# Fitting a minibinder to a helix-turn-helix protein

An arginine stands out among the alanines, leucines and isoleucines of one helix in the target, a helix-turn-helix domain-containing protein from Chitinophagaceae. An 84-residue minibinder is modelled against this surface. Every structure and outcome here is a computed prediction, untested by experiment.

Target sequence: MIQERLVIRAAAIAIRDAIIAHPLSKKTPSSFATELRVDRNKVLPAFKELTGTTIRRFQLERLMEAASRMLLDGMSVKEVAIECGYKDYQNNFTRGFRKVFRMGPEEWLRLQLVAKEKTKPNRDD

Starting binder: DDDEEEEEEKVEEIADQIFEIVNMIAKEDGVTDGEDFRELAAVFLRFYFIQNPDFRPFAPELLELMEKRFEEQIKKEKEKKKKQ

The predicted pose of the binder on its target:
Amino acid sequence: MIQERLVIRAAAIAIRDAIIAHPLSKKTPSSFATELRVDRNKVLPAFKELTGTTIRRFQLERLMEAASRMLLDGMSVKEVAIECGYKDYQNNFTRGFRKVFRMGPEEWLRLQLVAKEKTKPNRDD
Amino acid sequence: DDDEEEEEEKVEEIADQIFEIVNMIAKEDGVTDGEDFRELAAVFLRFYFIQNPDFRPFAPELLELMEKRFEEQIKKEKEKKKKQ
Repeated sequence: MIQERLVIRAAAIAIRDAIIAHPLSKKTPSSFATELRVDRNKVLPAFKELTGTTIRRFQLERLMEAASRMLLDGMSVKEVAIECGYKDYQNNFTRGFRKVFRMGPEEWLRLQLVAKEKTKPNRDD
Repeated sequence: DDDEEEEEEKVEEIADQIFEIVNMIAKEDGVTDGEDFRELAAVFLRFYFIQNPDFRPFAPELLELMEKRFEEQIKKEKEKKKKQ
């Protein structure tokens, strides 16, 4: 039992690191547990204790962070959605992006570009 | 060959990275036994190779490097206790 607890914690850390390293991966939460040969019912709570959220939510967050970098690099919303694996860029990508950033990708990008312009304050203005 | 030296440095960097993770788990749970550490390290290496299969041939070297580092850490901790 003590040995299993250590294995479960190690598995949770490995899953976190795999998602960080491969944010575009389409692995399901259950597939992580199966591949690591660990009890799904134990690793999911351990992952939440480690990261503060579920595997699925953590995956969404890392995916949308990658999407945001693609937007800043000049890719269109449509191109980014396709790159992130969305067959239809409209509703599902925008909904996921809004869950993470609390606004749509177009509005988010506009605010980022405006914020960059305001990093050089003008005292006369 | 310069390529072989870069590969050896990469393997050592990976071993150090994984050791830090495994050792953190070991410390939090009070693992001081070398056999338990080795077992945990081997499990984590298996997890690592799922995402990084190109490094699978280096499993014996990675495990040996981590075990050596663990043994050195335990030796240093025993020497500190004797000085107290």

That arginine is the target's R9. The binder's first helix lies near it and reaches target R5, L6, A10 and I13, while the second helix runs past A10, A11 and A14 toward A18, E35 and L36. Each candidate carries substitutions in the binder and is compared with the best design so far.

## The arginine edge and the alanine face

Is the binder worse after E28F/D29E than at the start?

Prediction: Yes, it binds worse, and the starting design stays. Originally, binder E28 forms a salt bridge with target R9, while D29 bridges to R5 and touches L6. The candidate cannot be placed reliably on the target. Phenylalanine gives up a negative charge beside the arginines, a plausible cost, but the two substitutions are not separated here.

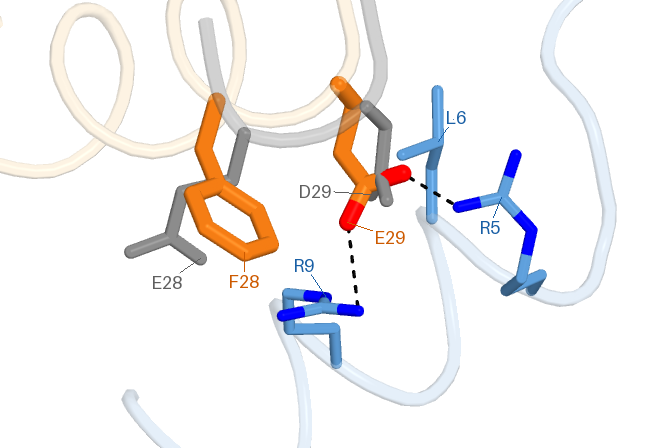
E28F/D29E near target R5, L6 and R9, with old side chains in gray, new ones in orange and target residues in blue. Throughout, dashed lines are the polar contacts of just the one model drawn; the text follows the consensus of the predictions, so the two can differ.

If we swap in F47S, does the binder hold the target any differently?

Prediction: Yes, it holds on better, and F47S is carried forward. In the second helix, F47 lies against target A10, A11, A14 and L36; serine instead hydrogen-bonds to the backbone of A14. Binder V43 moves from target V7 to A11, D36 reaches I2 and R46 reaches L36, while D29 loses its bridge to R5. Removing the ring may let the helix settle more comfortably.

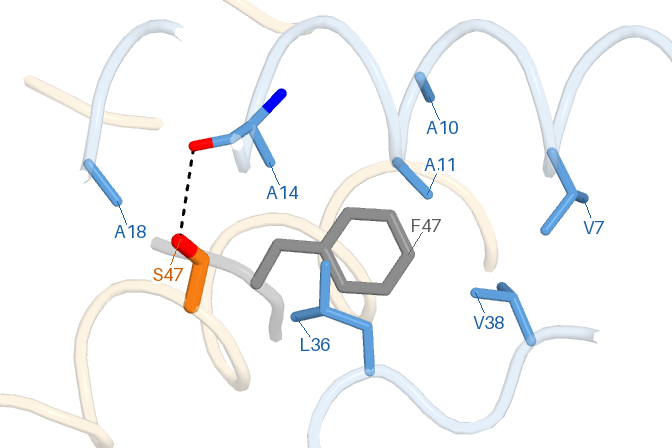
F47S among target A10, A11, A14 and L36.

## Along the second helix

After L40F/Q51K, does the binder bind more or less avidly?

Prediction: Much less avidly, it seems, so both are dropped. Binder L40 rests on target I2 and L6, and Q51 touches H22 and hydrogen-bonds to S25. The candidate finds no dependable binding position. A rigid ring might crowd the leucine's space, or lysine might replace the amide poorly.

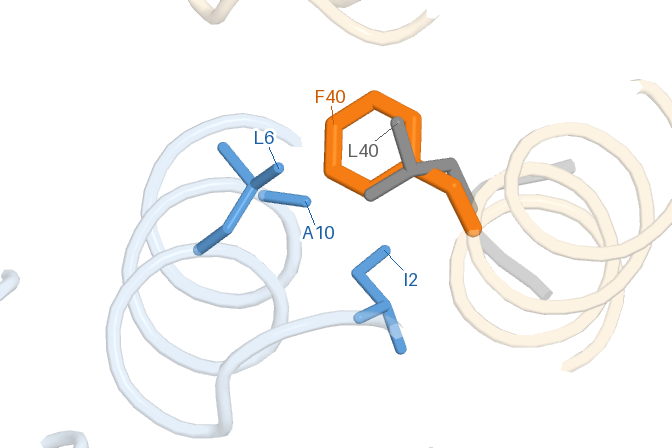
L40F near target I2, L6 and A10, with the variant laid onto the earlier design's pose.

Does D36S/R46K make a worse binder than the best design so far?

Prediction: Yes, far worse, and neither is kept. Binder D36 touches target I2 and hydrogen-bonds to its backbone. R46 leans on target L36 and R37, despite sharing the latter's charge. The new arrangement is uncertain. Lysine retains the repulsion without arginine's flat end group, and serine is a weaker acceptor than aspartate, so either could contribute.

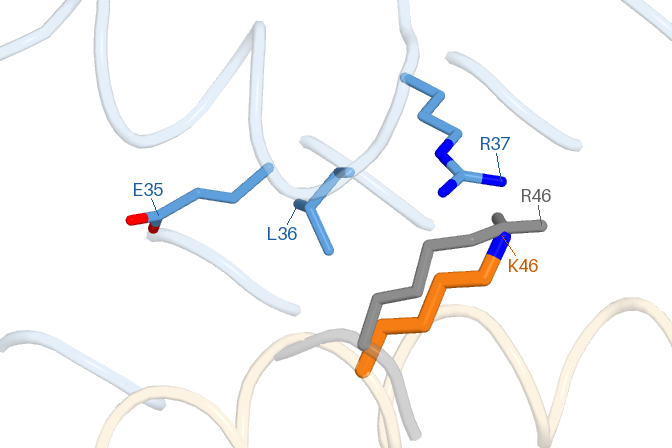
R46K beside target E35, L36 and R37.

With R46F/I50E, does the binder's hold change?

Prediction: Yes, it loses much of its hold, and the pair is discarded. Binder R46 contacts target L36 and R37, and I50 contacts K27 and E35; the candidate has no trustworthy fit. Phenylalanine removes the like charge beside R37, but glutamate could introduce a new repulsion with E35. Their separate effects are unknown.

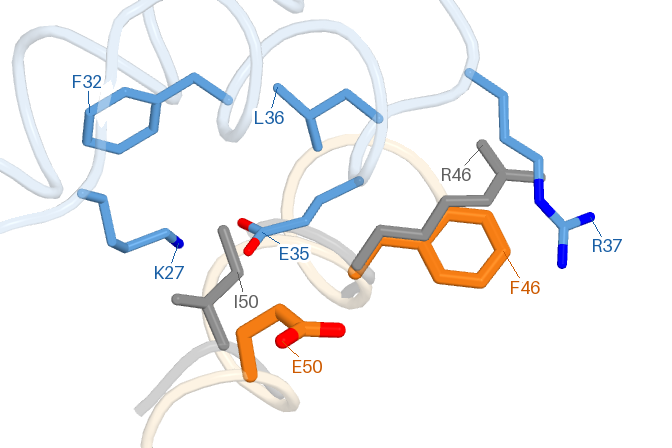
R46F/I50E near target K27, E35, L36 and R37.

Is binding more or less avid after D36S/S47N?

Prediction: Much less avid, so binder D36 and S47 remain. Both hydrogen-bond to the target backbone, at I2 and A14 respectively, and the model cannot settle where the candidate sits. Asparagine may suit the serine's spot poorly. However, D36S also appears in the unsuccessful D36S/R46K pair and could account for both losses.

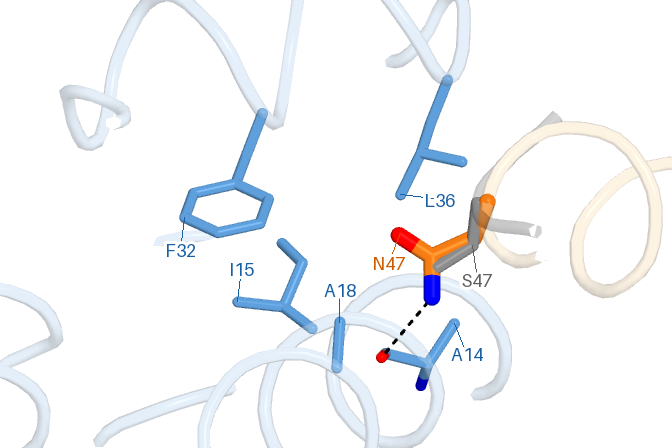
S47N near target A14, I15, A18 and L36.

## Where the two helices meet the target

Is the binder worse with I25E?

Prediction: Yes, it binds far worse, and isoleucine stays. In the first helix, I25 presses against target I13. Glutamate trades that contact for a salt bridge with R9, and binder L40 loses touch with target L6. A new charge pair apparently cannot repay the loss of nonpolar packing here.

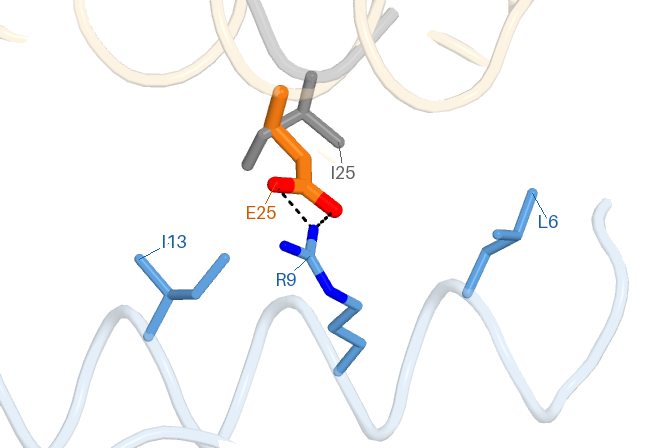
I25E among target L6, R9 and I13.

Does swapping in I50L alter the binder's grip?

Prediction: Yes, the grip weakens greatly, and the substitution is rejected. Binder I50 sits against target K27 and E35, whereas the leucine candidate has no reliable placement. The two side chains are equal in size but branch at different points, which suggests that shape matters here. The contacts offer no fuller explanation.

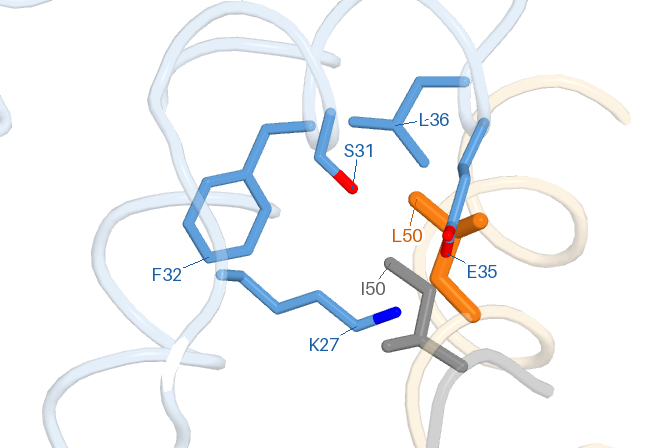
I50L near target K27, F32 and E35, with the variant laid onto the earlier design's pose.

After V43E, is the target bound more or less avidly?

Prediction: Far less avidly, so valine is retained. Binder V43, in the second helix, touches target A11. With glutamate, the complex is poorly defined. An alanine's methyl group offers nothing to a carboxylate, so the likely cost is stripping water from a charge without giving it a partner.

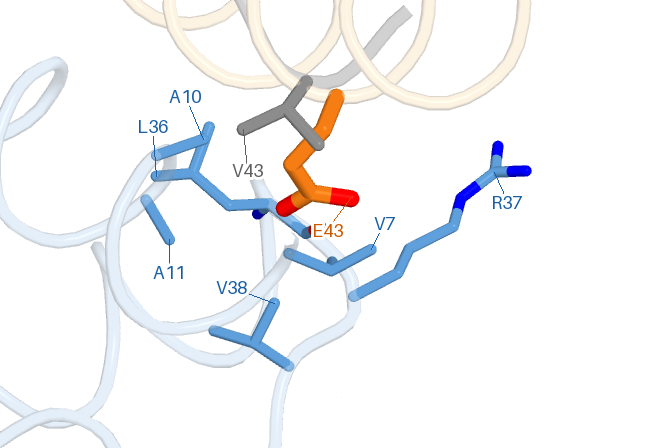
V43E near target V7, A10 and A11, with the variant laid onto the earlier design's pose.

Does D29I leave the binder worse than the best design so far?

Prediction: Yes, far worse, and it is set aside. Binder D29 now touches target L6 and forms a salt bridge with R9. Isoleucine touches both but cannot pair with the charge, and binder L40 loses its contact with L6. This first-helix position seems to need an acid more than extra nonpolar surface.

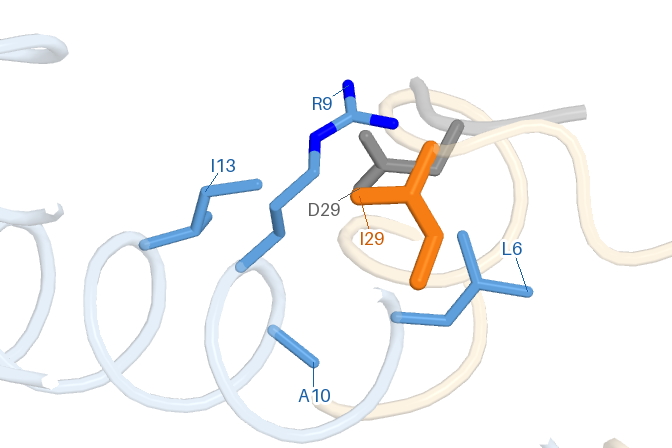
D29I near target L6 and R9, with the old binder laid onto the new pose.

## The two ends of the second helix's footprint

If we swap in I50A, does the binder hold on any differently?

Prediction: Yes, it holds on better, and I50A joins F47S. Binder I50 touches target K27 and E35, while alanine touches only E35. Since leucine fares badly here, a reasonable inference is that space is tight: isoleucine is tolerated, but a methyl group fits more easily. Alanine also favors helix formation.

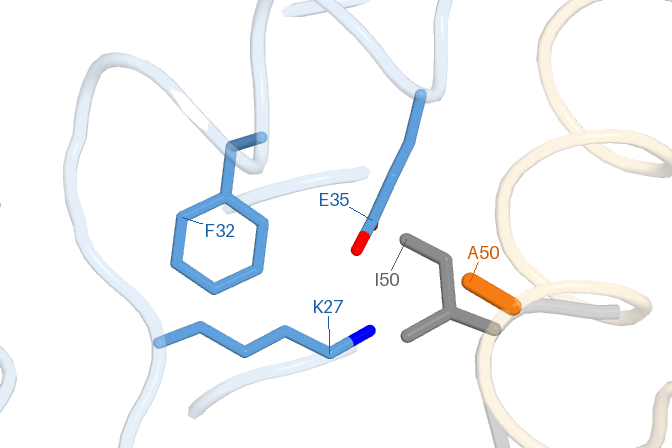
I50A beside target K27, F32 and E35.

Does the binder bind more or less avidly after D36I/Q51R?

Prediction: More avidly, it seems, and both are kept. Binder I36 rests on target Q3, replacing aspartate's contacts with I2. R51 keeps glutamine's contact with target H22 and adds a hydrogen bond to it. Binder E39 and L40 leave target I2, with E39 now hydrogen-bonding to Q3 and L40 reaching V7, while R46 loses contact with E35. The shift may seat the helix better, though this pair alone cannot apportion the credit.

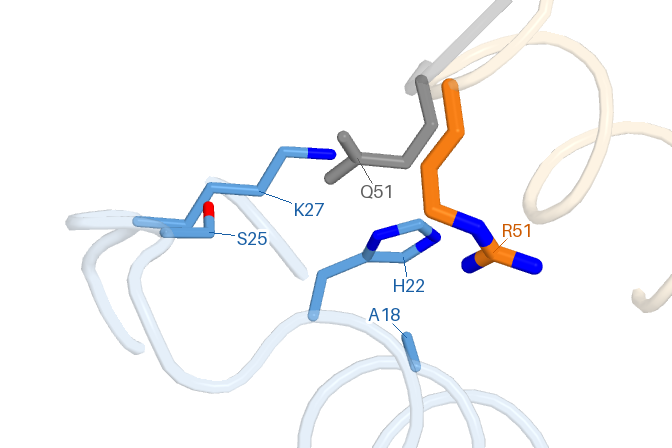
Q51R near target A18, H22, S25 and K27.

Is the binder worse after the reversion R51Q?

Prediction: No, it binds about the same, and R51 stays in the best design so far. Glutamine still touches target H22 but lacks arginine's hydrogen bond to it. That bond therefore seems to add little, which points to D36I as the main source of the preceding gain.

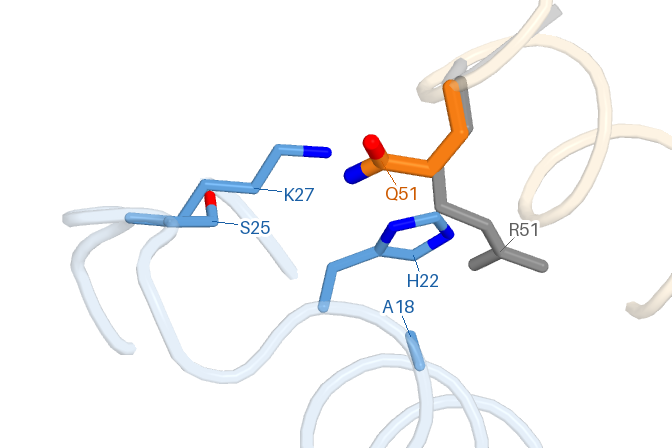
R51Q near target H22, S25 and K27.

## The target's N-terminal helix

With E39L/L40A, does the binder hold the target differently?

Prediction: Yes, its hold is far weaker, and both are dropped. Binder E39 hydrogen-bonds to target Q3, and L40 lies across L6 and V7. No clear binding arrangement emerges for the candidate. Leucine cannot make the hydrogen bond and alanine would cover less nonpolar surface, so either loss could matter.

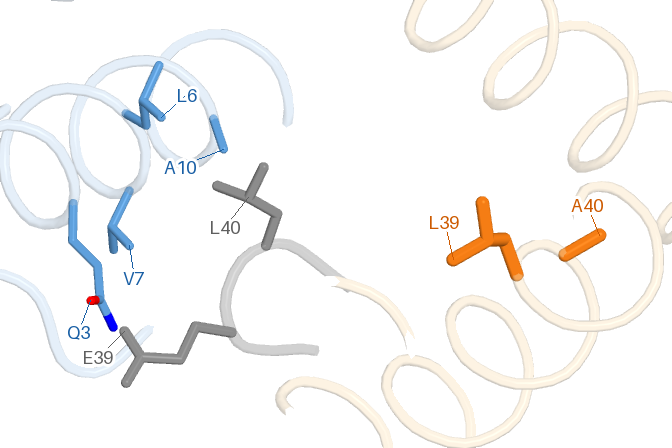
E39L/L40A near target Q3, L6 and V7, with the variant laid onto the earlier design's pose.

After E39L alone, is binding more or less avid?

Prediction: Much less avid, so E39 remains. The model again cannot place the binder with confidence. Losing this glutamate is enough for a large setback, possibly because its hydrogen bond to target Q3 helps position the helix. The cost of L40A by itself remains unknown.

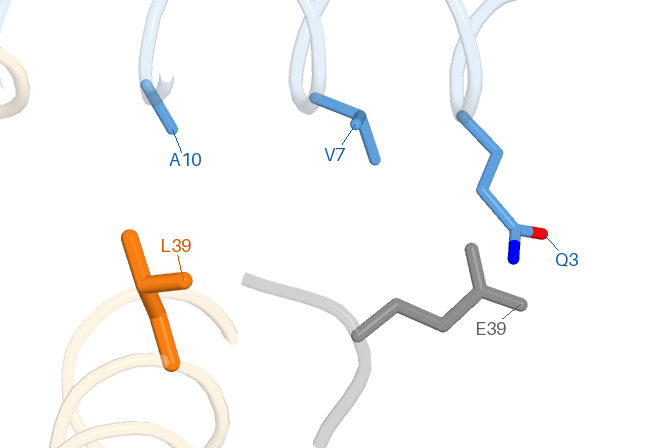
E39L near target Q3, V7 and A10, with the variant laid onto the earlier design's pose.

Does I21L/L40D give a worse binder than the best design so far?

Prediction: Yes, a far worse one, and neither is adopted. Binder I21, in the first helix, only grazes target D17, whereas L40 covers L6 and V7. The candidate's position is unresolved. An aspartate facing those nonpolar residues is the likelier culprit, although I21L is not tested separately.

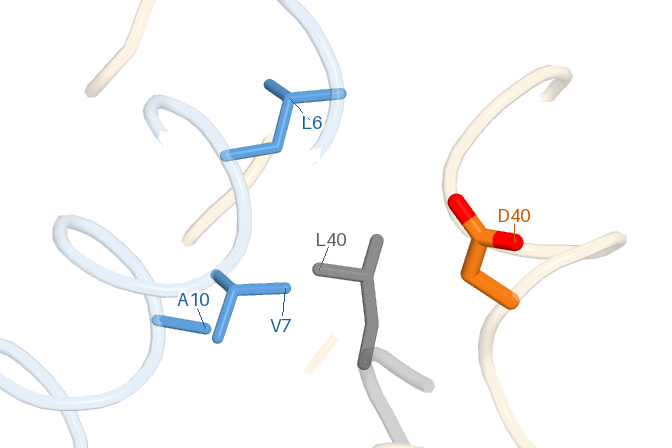
L40D near target L6, V7 and A10, with the variant laid onto the earlier design's pose.

If we swap in I21K/D29E, does the binder's hold change?

Prediction: Yes, it holds on better, and both are kept. Binder K21 turns a glancing contact with target D17 into a salt bridge. E29 preserves aspartate's contact with target L6 and bridge to R9, and its longer side chain also bridges to R5. Either or both may supply the gain. D29E's presence here casts suspicion on E28F in the earlier E28F/D29E pair, though the rest of the binder has since changed.

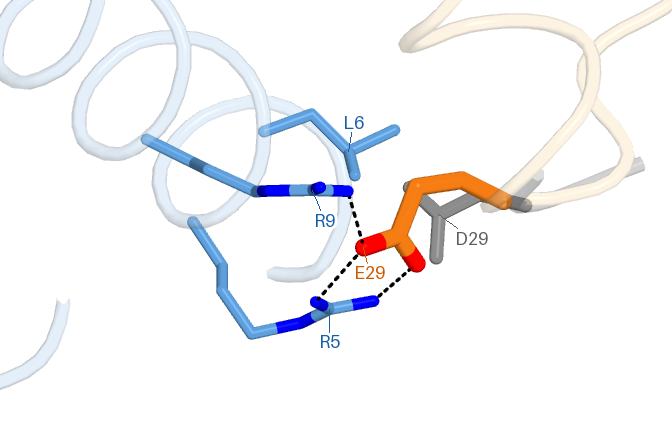
D29E beside target R5, L6 and R9.

## The whole interface

The best design overall carries I21K/D29E/D36I/F47S/I50A/Q51R. It is predicted to bind far better than the starting design, with a confidently modelled interface.

Final binder: DDDEEEEEEKVEEIADQIFEKVNMIAKEEGVTDGEIFRELAAVFLRSYFARNPDFRPFAPELLELMEKRFEEQIKKEKEKKKKQ

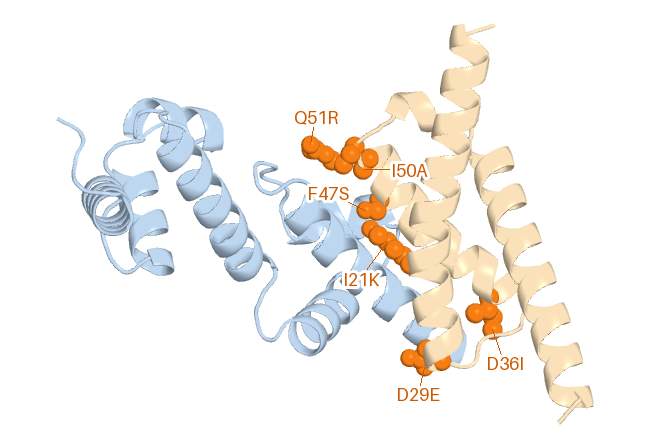
The final complex, with the target in pale blue, the binder in pale orange and side chains that differ from the start as orange spheres.

The predictions favor a nonpolar center. Binder I25, L40, V43 and F44 cover target L6, V7, A10, A11, I13 and A14. Acids at 25 and 43 are strongly disfavored, even when a salt bridge results. Leucine is the safest choice at 40, though its replacements are tested only in pairs, and F44 is never varied.

Around that center, they favor matching charges: binder E28 and E29 facing target R9, E29 also reaching R5, and K21 facing D17. Near target Q3, isoleucine suits binder position 36 and glutamate suits 39, although the hydrogen bond from E39 is not evident in the final model. Nonpolar replacements at 29 and 39 are best avoided.

Farther along the second helix, the predictions favor small side chains, serine at 47 and alanine at 50, even though neither is among the final model's main contacts. Leucine at 50 is strongly disfavored. Binder R46 remains against target L36 and R37 despite the like charge, and position 51 accepts arginine or glutamine beside target H22 about equally well.